The target is an MBL fold metallo-hydrolase from Bacillota. The site considered here combines short helical stretches, strand residues and loops, with several aromatic side chains among polar groups available for hydrogen bonding.

Target sequence: MEATYDLFTIKTQCMTFVNYSYLGIDKSSLKAFVVDPSWDVSQLVHKLKLHNASLEAVLLTHSHFDHTNMVNKLEMLYQPTVYLSKTEAEYYRYHCTRLRTVEDMDIIRVGDTPITCLLTPGHTPGSVCYWGGDNLFSGDTVFIEGCGICDSEGGSAEDMYYSIQRLIQLIPANVRVYPGHSFGEPPGREMSYLYKKNLYFQIDDINHFVKYRNRKSNSKIFDFK

Starting minibinder, 63 residues: SDEEELRRHLEDAREVLKKIKSDDEKMKYQGYLFMVAMAKYGKDPKLNRKIHTGMLRLVHEAN

Structure prediction before any mutation:
């Protein structure tokens, strides 16, 4: 199968925070989408200009500050439609000028590229994975090495368990996972790699999953493994 | 309490942001504030949410 869009990984950093944004450019129309724009838009702007593309959509996996903090800047530059789940927008009272809410299994179209919205609560109550072609943009639901923390207010390790089980059922083994953060592995490993190397994909008992996810840790900010 | 301390830091940040003219400098300041707040308070579940909602409010008000 030929891809309908070109994918670019954009690594940004502010202080100790490293985030990944993902730029997709639809081949037929040169309309673009970006997933979780954060910290600095200069790479994104450069890529759009280099490829003569127009930013049509911002896809937000959730509303945390380090995934959303460049939305207002992109609104001034490109006036894109900004997508976030209805649940997330209501829970965090997220607002922006051109917000469009999504629900589970909604399809966003950017040119000829369809993107399926998969509601995956766990890290936050309205977390979404975006599935476009052979790529899954997982935000902080699934990392190559683990999964997002679930013990903050609004999170649920039980929900994370069911969300991951659903992803295992729905997402083909050859689809590449593009998370919001990396903790040792580069983005873009296949789902089949995660079956072998991500312990949260191997835990098939909800009580063990919840106990392991919510275990105490000496990690400075987050324990994603 | 840590909650009162966090609230005070966010309010002080609002006043600092009003005085910064450059959008780039505002983002650098917000990134610094986020880093410090997450390092100090981020493991407390209630305060973690308050950091995120407080930072979102600061971004909205800065525009």
């Amino acid at each position: 199968m030929e891809a309908t869009y070109d994918l670019f990984t954009i690594k940004t950093q502010c202080m100790t925070f490293v985030n990944y944004s993902y730029l997709g450019i639809d081949k037929s129309s040169l309309k673009a989408f970006v997933v979780d724009p954060s910290w600095d838009v200069s790479q994104l702007v450069h890529k759009l200009k280099l490829h003569n593309a127009s930013l049509e959509a911002v896809l937000l996996t959730h509303s945390h500050f380090d995934h959303t903090n460049m939305v207002n800047k992109l609104e001034m530059l490109y006036q894109p439609t900004v997508y976030l789940s209805k649940t997330e927008a209501e829970y965090y009272r997220y607002h922006c000028t051109r917000l469009r809410t999504v629900e589970d299994m909604d399809i966003i179209r950017v040119g000829d590229t369809p993107i399926t919205c998969l509601l995956t609560p766990g890290h936050t109550p309205g977390s979404v994975c975006y599935w476009g072609g052979d790529n899954l943009f997982s935000g902080d639901t699934v990392f190559i090495e683990g999964c997002g923390i679930c013990d903050s207010e609004g999170g649920s390790a039980e929900d994370m368990y069911y969300s991951i089980q659903r992803l295992i059922q729905l997402i083909p083994a050859n689809v590449r996972v593009y998370p919001g953060h990396s903790f040792g592995e580069p983005p873009g490993r296949e789902m089949s790699y995660l079956y072998k190397k991500n312990l949260y994909f191997q835990i098939d008992d909800i009580n063990h999953f919840v106990k392991y996810r919510n275990r105490k840790s000496n990690s400075k900010i987050f324990d994603f493994k | 309490s840590d909650e009162e301390e966090l609230r005070r830091h966010l309010e002080d940040a609002r006043e600092v942001l009003k005085k910064i003219k450059s959008d780039d400098e505002k983002m650098k300041y917000q990134g610094y504030l986020f880093m410090v707040a997450m390092a100090k308070y981020g493991k407390d579940p209630k305060l973690n949410r308050k950091i995120h909602t407080g930072m979102l409010r600061l971004v909205h008000e800065a525009n």

The binder met this site with its second and third helices. Each step compared a variant of the binder with the baseline, the best design up to that point. All structures and outcomes below are model predictions, and none has been checked by experiment.

## Step 1: position 59

With p.Val59Asn, the modelled interaction became much stronger. Valine, in helix 3, had rested against target Phe65. Asparagine kept that contact, reached target Asn69 and hydrogen-bonded to its backbone, so a small amide probably suited this partly polar spot better. The variant became the baseline.

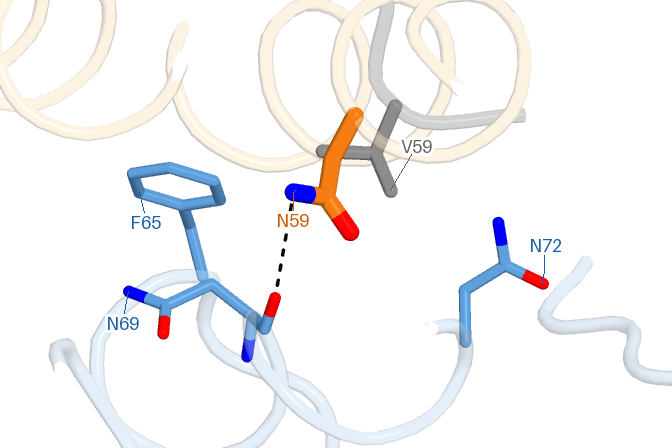
The p.Val59Asn substitution, with the old side chain gray, the new one orange, and target Phe65, Asn69 and Asn72 blue. Throughout, dashed lines are the polar contacts of just the one model drawn; the text counts only contacts that most of the models share.

## Step 2: position 34

The substitution p.Phe34His was predicted to be severely damaging and was dropped. From helix 2, phenylalanine had touched target Phe17, Trp39, Phe65 and Asp66. The smaller, more polar histidine retained only Phe17 and Phe65, while binder His52 and Asn59 lost their hydrogen bonds to the target backbone. A large hydrophobic ring apparently helped seat both helices.

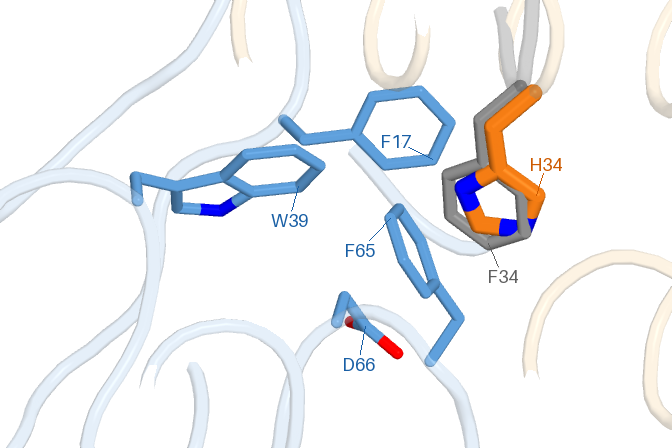
The p.Phe34His substitution among target Phe17, Trp39, Phe65 and Asp66.

## Step 3: position 52

By the model, p.His52Gly made the design far less likely to bind. Histidine, in helix 3, had lain against target His64 and hydrogen-bonded to the backbone of target Phe65. Glycine made no lasting contact and may also have loosened the helix. Histidine stayed.

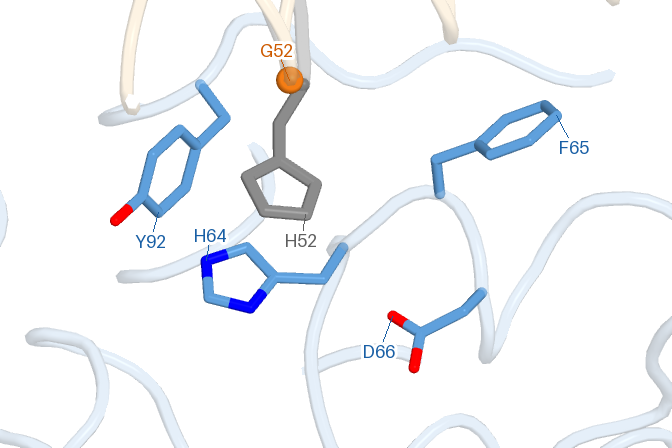
The p.His52Gly substitution beside target His64, Phe65, Asp66 and Tyr92.

## Step 4: position 56

The modelled interaction strengthened with p.Leu56Asn, which was carried forward. Leucine, in helix 3, had leaned on target Tyr94, whereas asparagine hydrogen-bonded to target Thr68 and the backbone of target Ser63. Satisfying these polar groups seemed worth more than the hydrophobic contact.

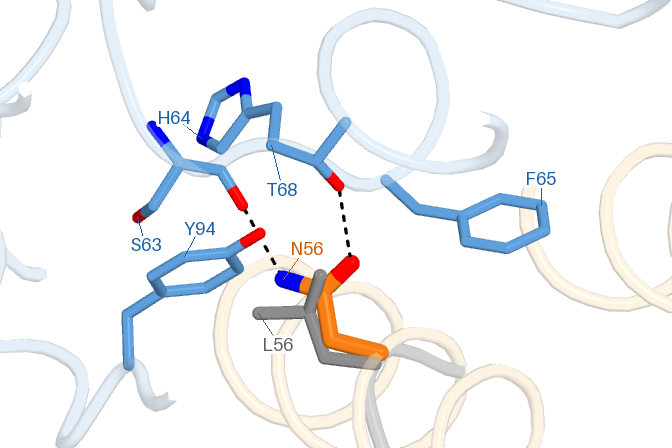
The p.Leu56Asn substitution near target Ser63, Thr68 and Tyr94.

## Step 5: position 35

The substitution p.Met35Ala was predicted to be tolerated. Methionine, in helix 2, had covered target Met15, Thr16 and Phe17. Alanine still reached Met15 and Phe17, suggesting that the longer side chain added little. The baseline kept methionine.

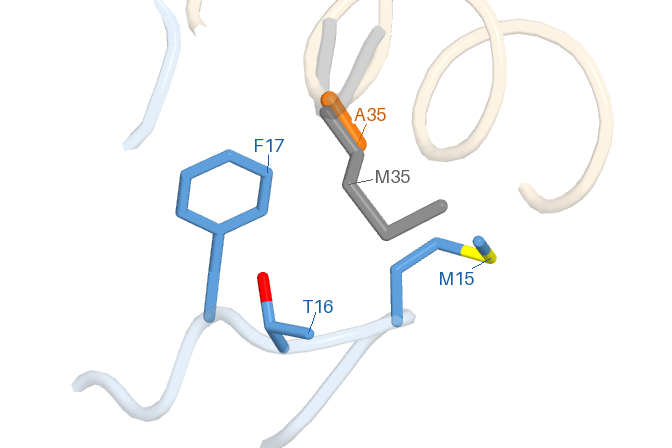
The p.Met35Ala substitution against target Met15, Thr16 and Phe17.

## Step 6: position 49

After p.Arg49Glu, the design was about as likely to bind, by the model. Arginine, in helix 3, had formed hydrogen bonds with target Tyr91 and a salt bridge with target Glu153. Glutamate gave these up but hydrogen-bonded to target His64 and touched Tyr92, Ser152 and Glu153, perhaps compensating for the loss. Arginine remained in the baseline.

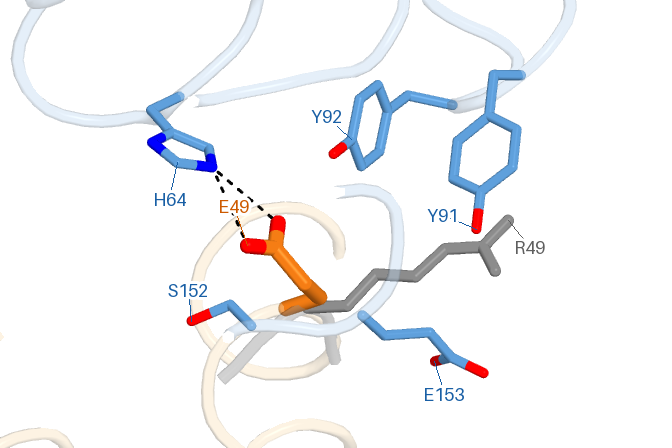
The p.Arg49Glu substitution with target His64, Tyr91, Tyr92, Ser152 and Glu153.

## Step 7: positions 28, 32, 49 and 52

Together, p.Lys28Glu + p.Tyr32Leu + p.Arg49Glu + p.His52Glu greatly weakened the modelled interaction and were rejected. Binder Glu28 lost a marginal contact, Leu32 still touched target Met15, and Glu49 again bonded to target His64. Binder Glu52 preserved histidine's contacts but brought negative charge close to target Asp66. Repulsion was a plausible cause, although this step did not isolate it.

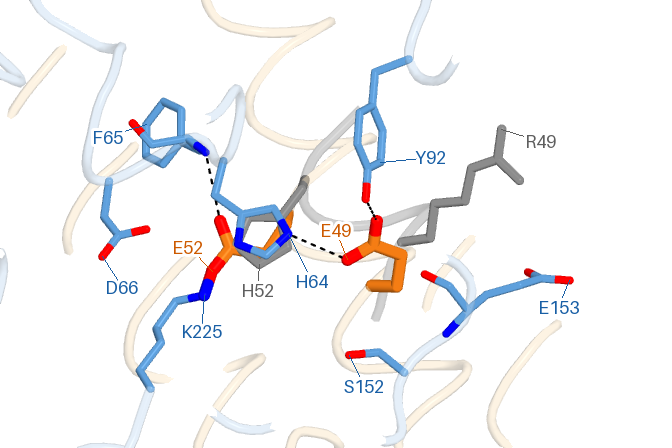
The p.Arg49Glu + p.His52Glu substitutions near target His64, Phe65, Asp66 and Tyr92.

## Step 8: positions 38, 42, 49 and 52

The set p.Met38Val + p.Gly42Gln + p.Arg49Glu + p.His52Tyr was predicted to be highly damaging, so the baseline stood. Binder positions 38 and 42 lost touch with target Phe222, and Glu49 lacked arginine's polar bonds. Binder Tyr52 met target His64 without hydrogen-bonding to Phe65. Several losses may have added up.

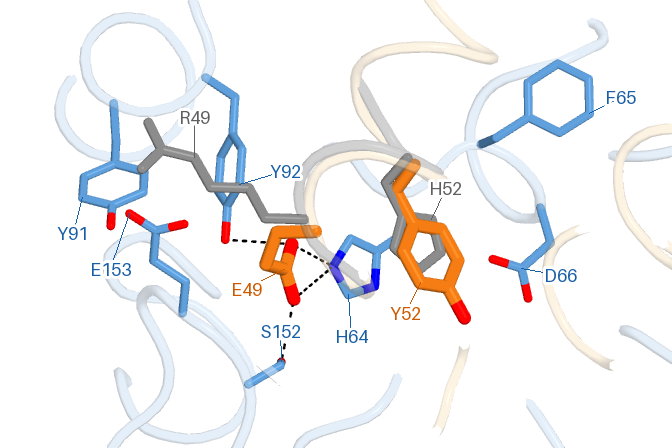
The p.Arg49Glu + p.His52Tyr substitutions near target His64, Phe65, Tyr92 and Glu153.

## Step 9: position 56

With p.Asn56Met, the modelled interaction got weaker, and asparagine was retained. Like the earlier leucine, methionine lay against target Tyr94 and made no hydrogen bonds to target Ser63 or Thr68. Both hydrophobic residues thus pointed to the value of those bonds.

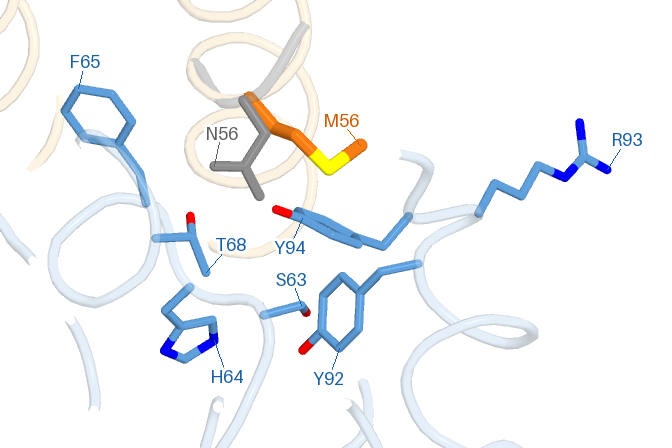
The p.Asn56Met substitution beside target Ser63, Thr68 and Tyr94.

## Step 10: positions 46, 49, 56 and 59

The variant p.Lys46Gln + p.Arg49Glu + p.Asn56Ser + p.Asn59Met was far less likely to bind, by the model, and was set aside. It could not be placed reliably on the target, so its contacts were unknown. Binder Lys46 had only grazed target Glu153, and p.Arg49Glu alone had been tolerated, making removal of both hydrogen-bonding asparagines a reasonable suspect.

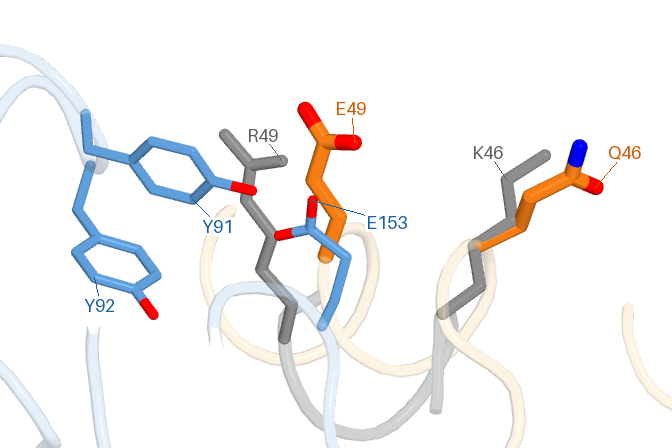
The p.Lys46Gln + p.Arg49Glu substitutions with target Tyr91, Tyr92 and Glu153.

## Step 11: positions 30, 48, 52 and 60

The modelled interaction became much weaker with p.Gln30Met + p.Asn48His + p.His52Tyr + p.His60Tyr, and none was kept. Binder Met30 and Tyr60 settled against target Phe65 and His95, respectively, and binder His48 hydrogen-bonded to target Ser152. However, binder Tyr52 again lacked the bond to the target's Phe65 backbone, and binder Arg49 lost one to target Tyr91. These losses may have outweighed the gains.

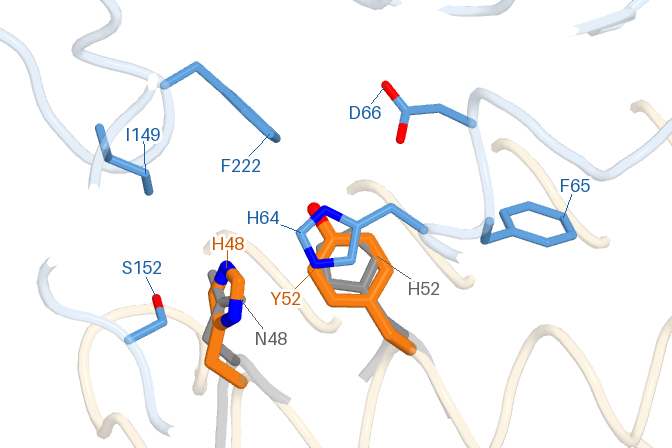
The p.Asn48His + p.His52Tyr substitutions near target His64, Phe65 and Ser152.

## Step 12: positions 31, 49, 56 and 59

Combining p.Gly31Ala + p.Arg49Gln + p.Asn56Gln + p.Asn59Val was predicted to be very damaging, leaving the baseline unchanged. Binder Ala31 fitted against target Cys14, Met15 and Trp39, and binder Gln49 bonded to target His64 instead of Tyr91. Binder Gln56 still bonded to target Ser63 but missed Thr68. Valine at 59 undid step 1 and its hydrogen bond, which probably contributed.

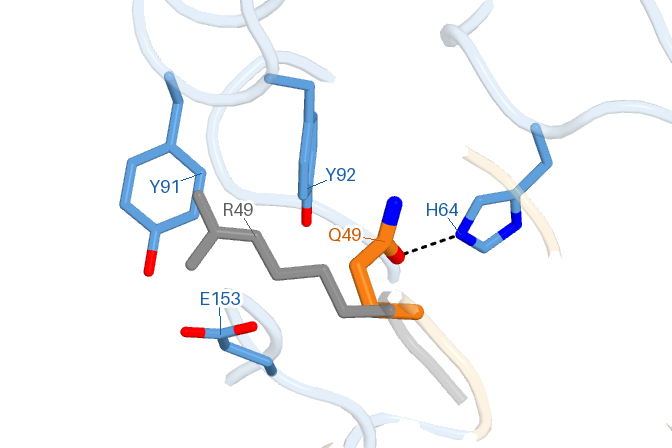
The p.Arg49Gln substitution among target His64, Tyr91, Tyr92 and Glu153.

## Step 13: position 28

The substitution p.Lys28Asp left the modelled interaction essentially unchanged and was not adopted. Both side chains merely brushed target Cys14 and Met15 from helix 2, consistent with a peripheral position where charge mattered little.

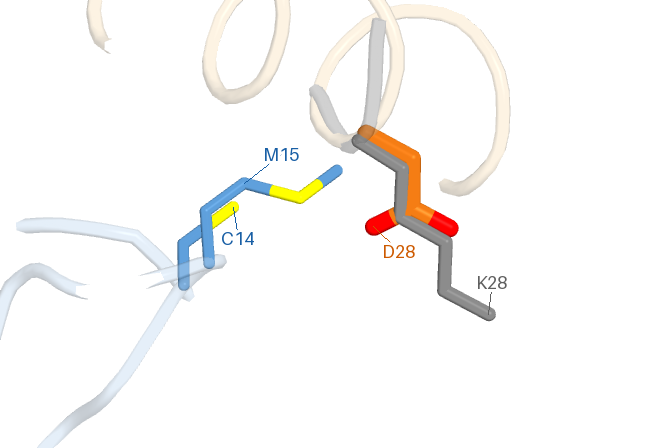
The p.Lys28Asp substitution beside target Cys14 and Met15.

## Step 14: position 30

By the model, p.Gln30Gly made binding far less likely, so glutamine stayed. It had only skimmed target Phe65, and the variant had no dependable docked arrangement, so contacts did not explain the result. A second glycine next to binder Gly31 may have destabilized helix 2.

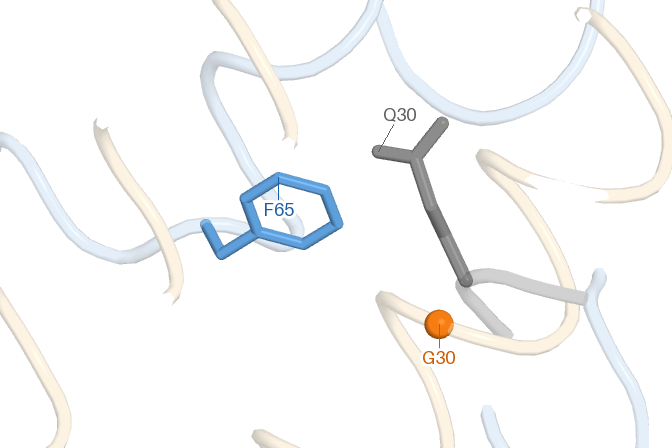
The p.Gln30Gly substitution with target Phe65.

## Step 15: positions 13, 27, 53 and 60

The combination p.Ala13Gly + p.Met27Ile + p.Thr53Gln + p.His60Arg was predicted to be advantageous and became the baseline. Position 13, in helix 1, made no steady contact, while binder Ile27 preserved methionine's contacts with target Trp39, Asn69 and Met70. Binder Gln53 added a hydrogen bond to the backbone of target Tyr92, and binder Arg60 engaged target His95 more fully. Their longer reach may have helped, but no substitution was tested alone.

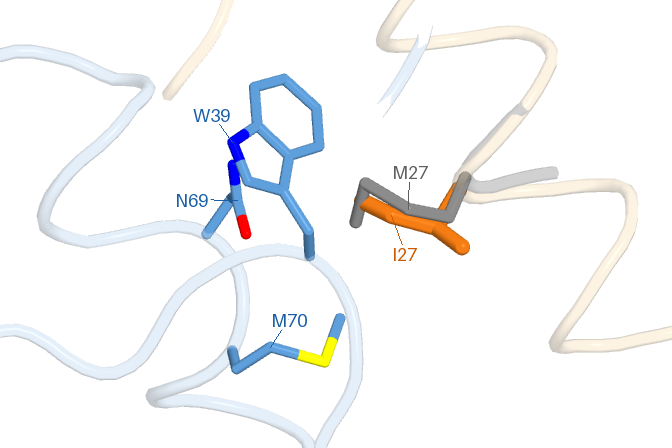
The p.Met27Ile substitution against target Trp39, Asn69 and Met70.

## Step 16: positions 23, 59, 60 and 63

With p.Asp23Gln + p.Asn59Thr + p.Arg60Leu + p.Asn63Ser, the modelled interaction weakened sharply, and the variant was discarded. In order, these substitutions removed a salt bridge to target Lys73, the hydrogen bond to target Asn69, contact with target His95, and most contact with target Asn72. Binder His52 also lost its hydrogen bond, so the cause may have been shared.

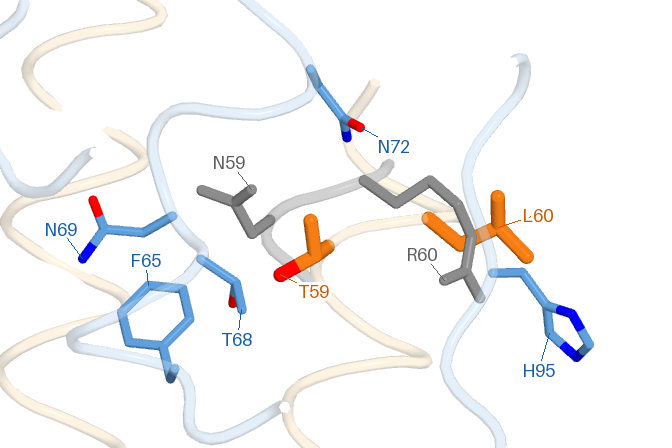
The p.Asn59Thr + p.Arg60Leu substitutions near target Phe65, Asn69, Asn72 and His95.

## The resulting design

The best design came from step 15. It carried p.Ala13Gly + p.Met27Ile + p.Thr53Gln + p.Leu56Asn + p.Val59Asn + p.His60Arg, and its modelled interaction was much stronger than the starting design's.

Final sequence: SDEEELRRHLEDGREVLKKIKSDDEKIKYQGYLFMVAMAKYGKDPKLNRKIHQGMNRLNREAN

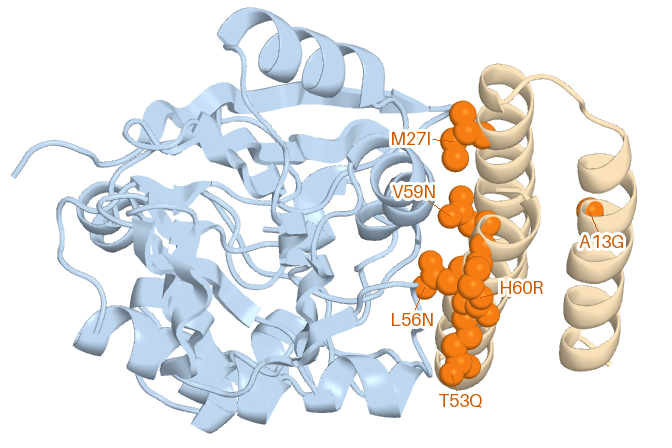
The final complex, with the target pale blue, the binder pale orange, and side chains that differ from the start as orange spheres.

## What the predictions favored

On binder helix 2, the predictions favored a large hydrophobic ring at 34, set among target Phe17, Trp39 and Phe65. On helix 3, they favored side chains that hydrogen-bonded to the target backbone: histidine at 52 and asparagine at 56 and 59. Binder Ile27, Gln53 and Arg60 were supported only as part of a group, while positions 28, 35 and 49 tolerated the single substitutions tried.

The choices to avoid, by the model, were histidine at 34, glycine at 30 or 52, and hydrophobic replacements for the asparagines at 56 and 59. Glutamate and tyrosine at 52 also looked unfavorable, though they were tried only in combinations.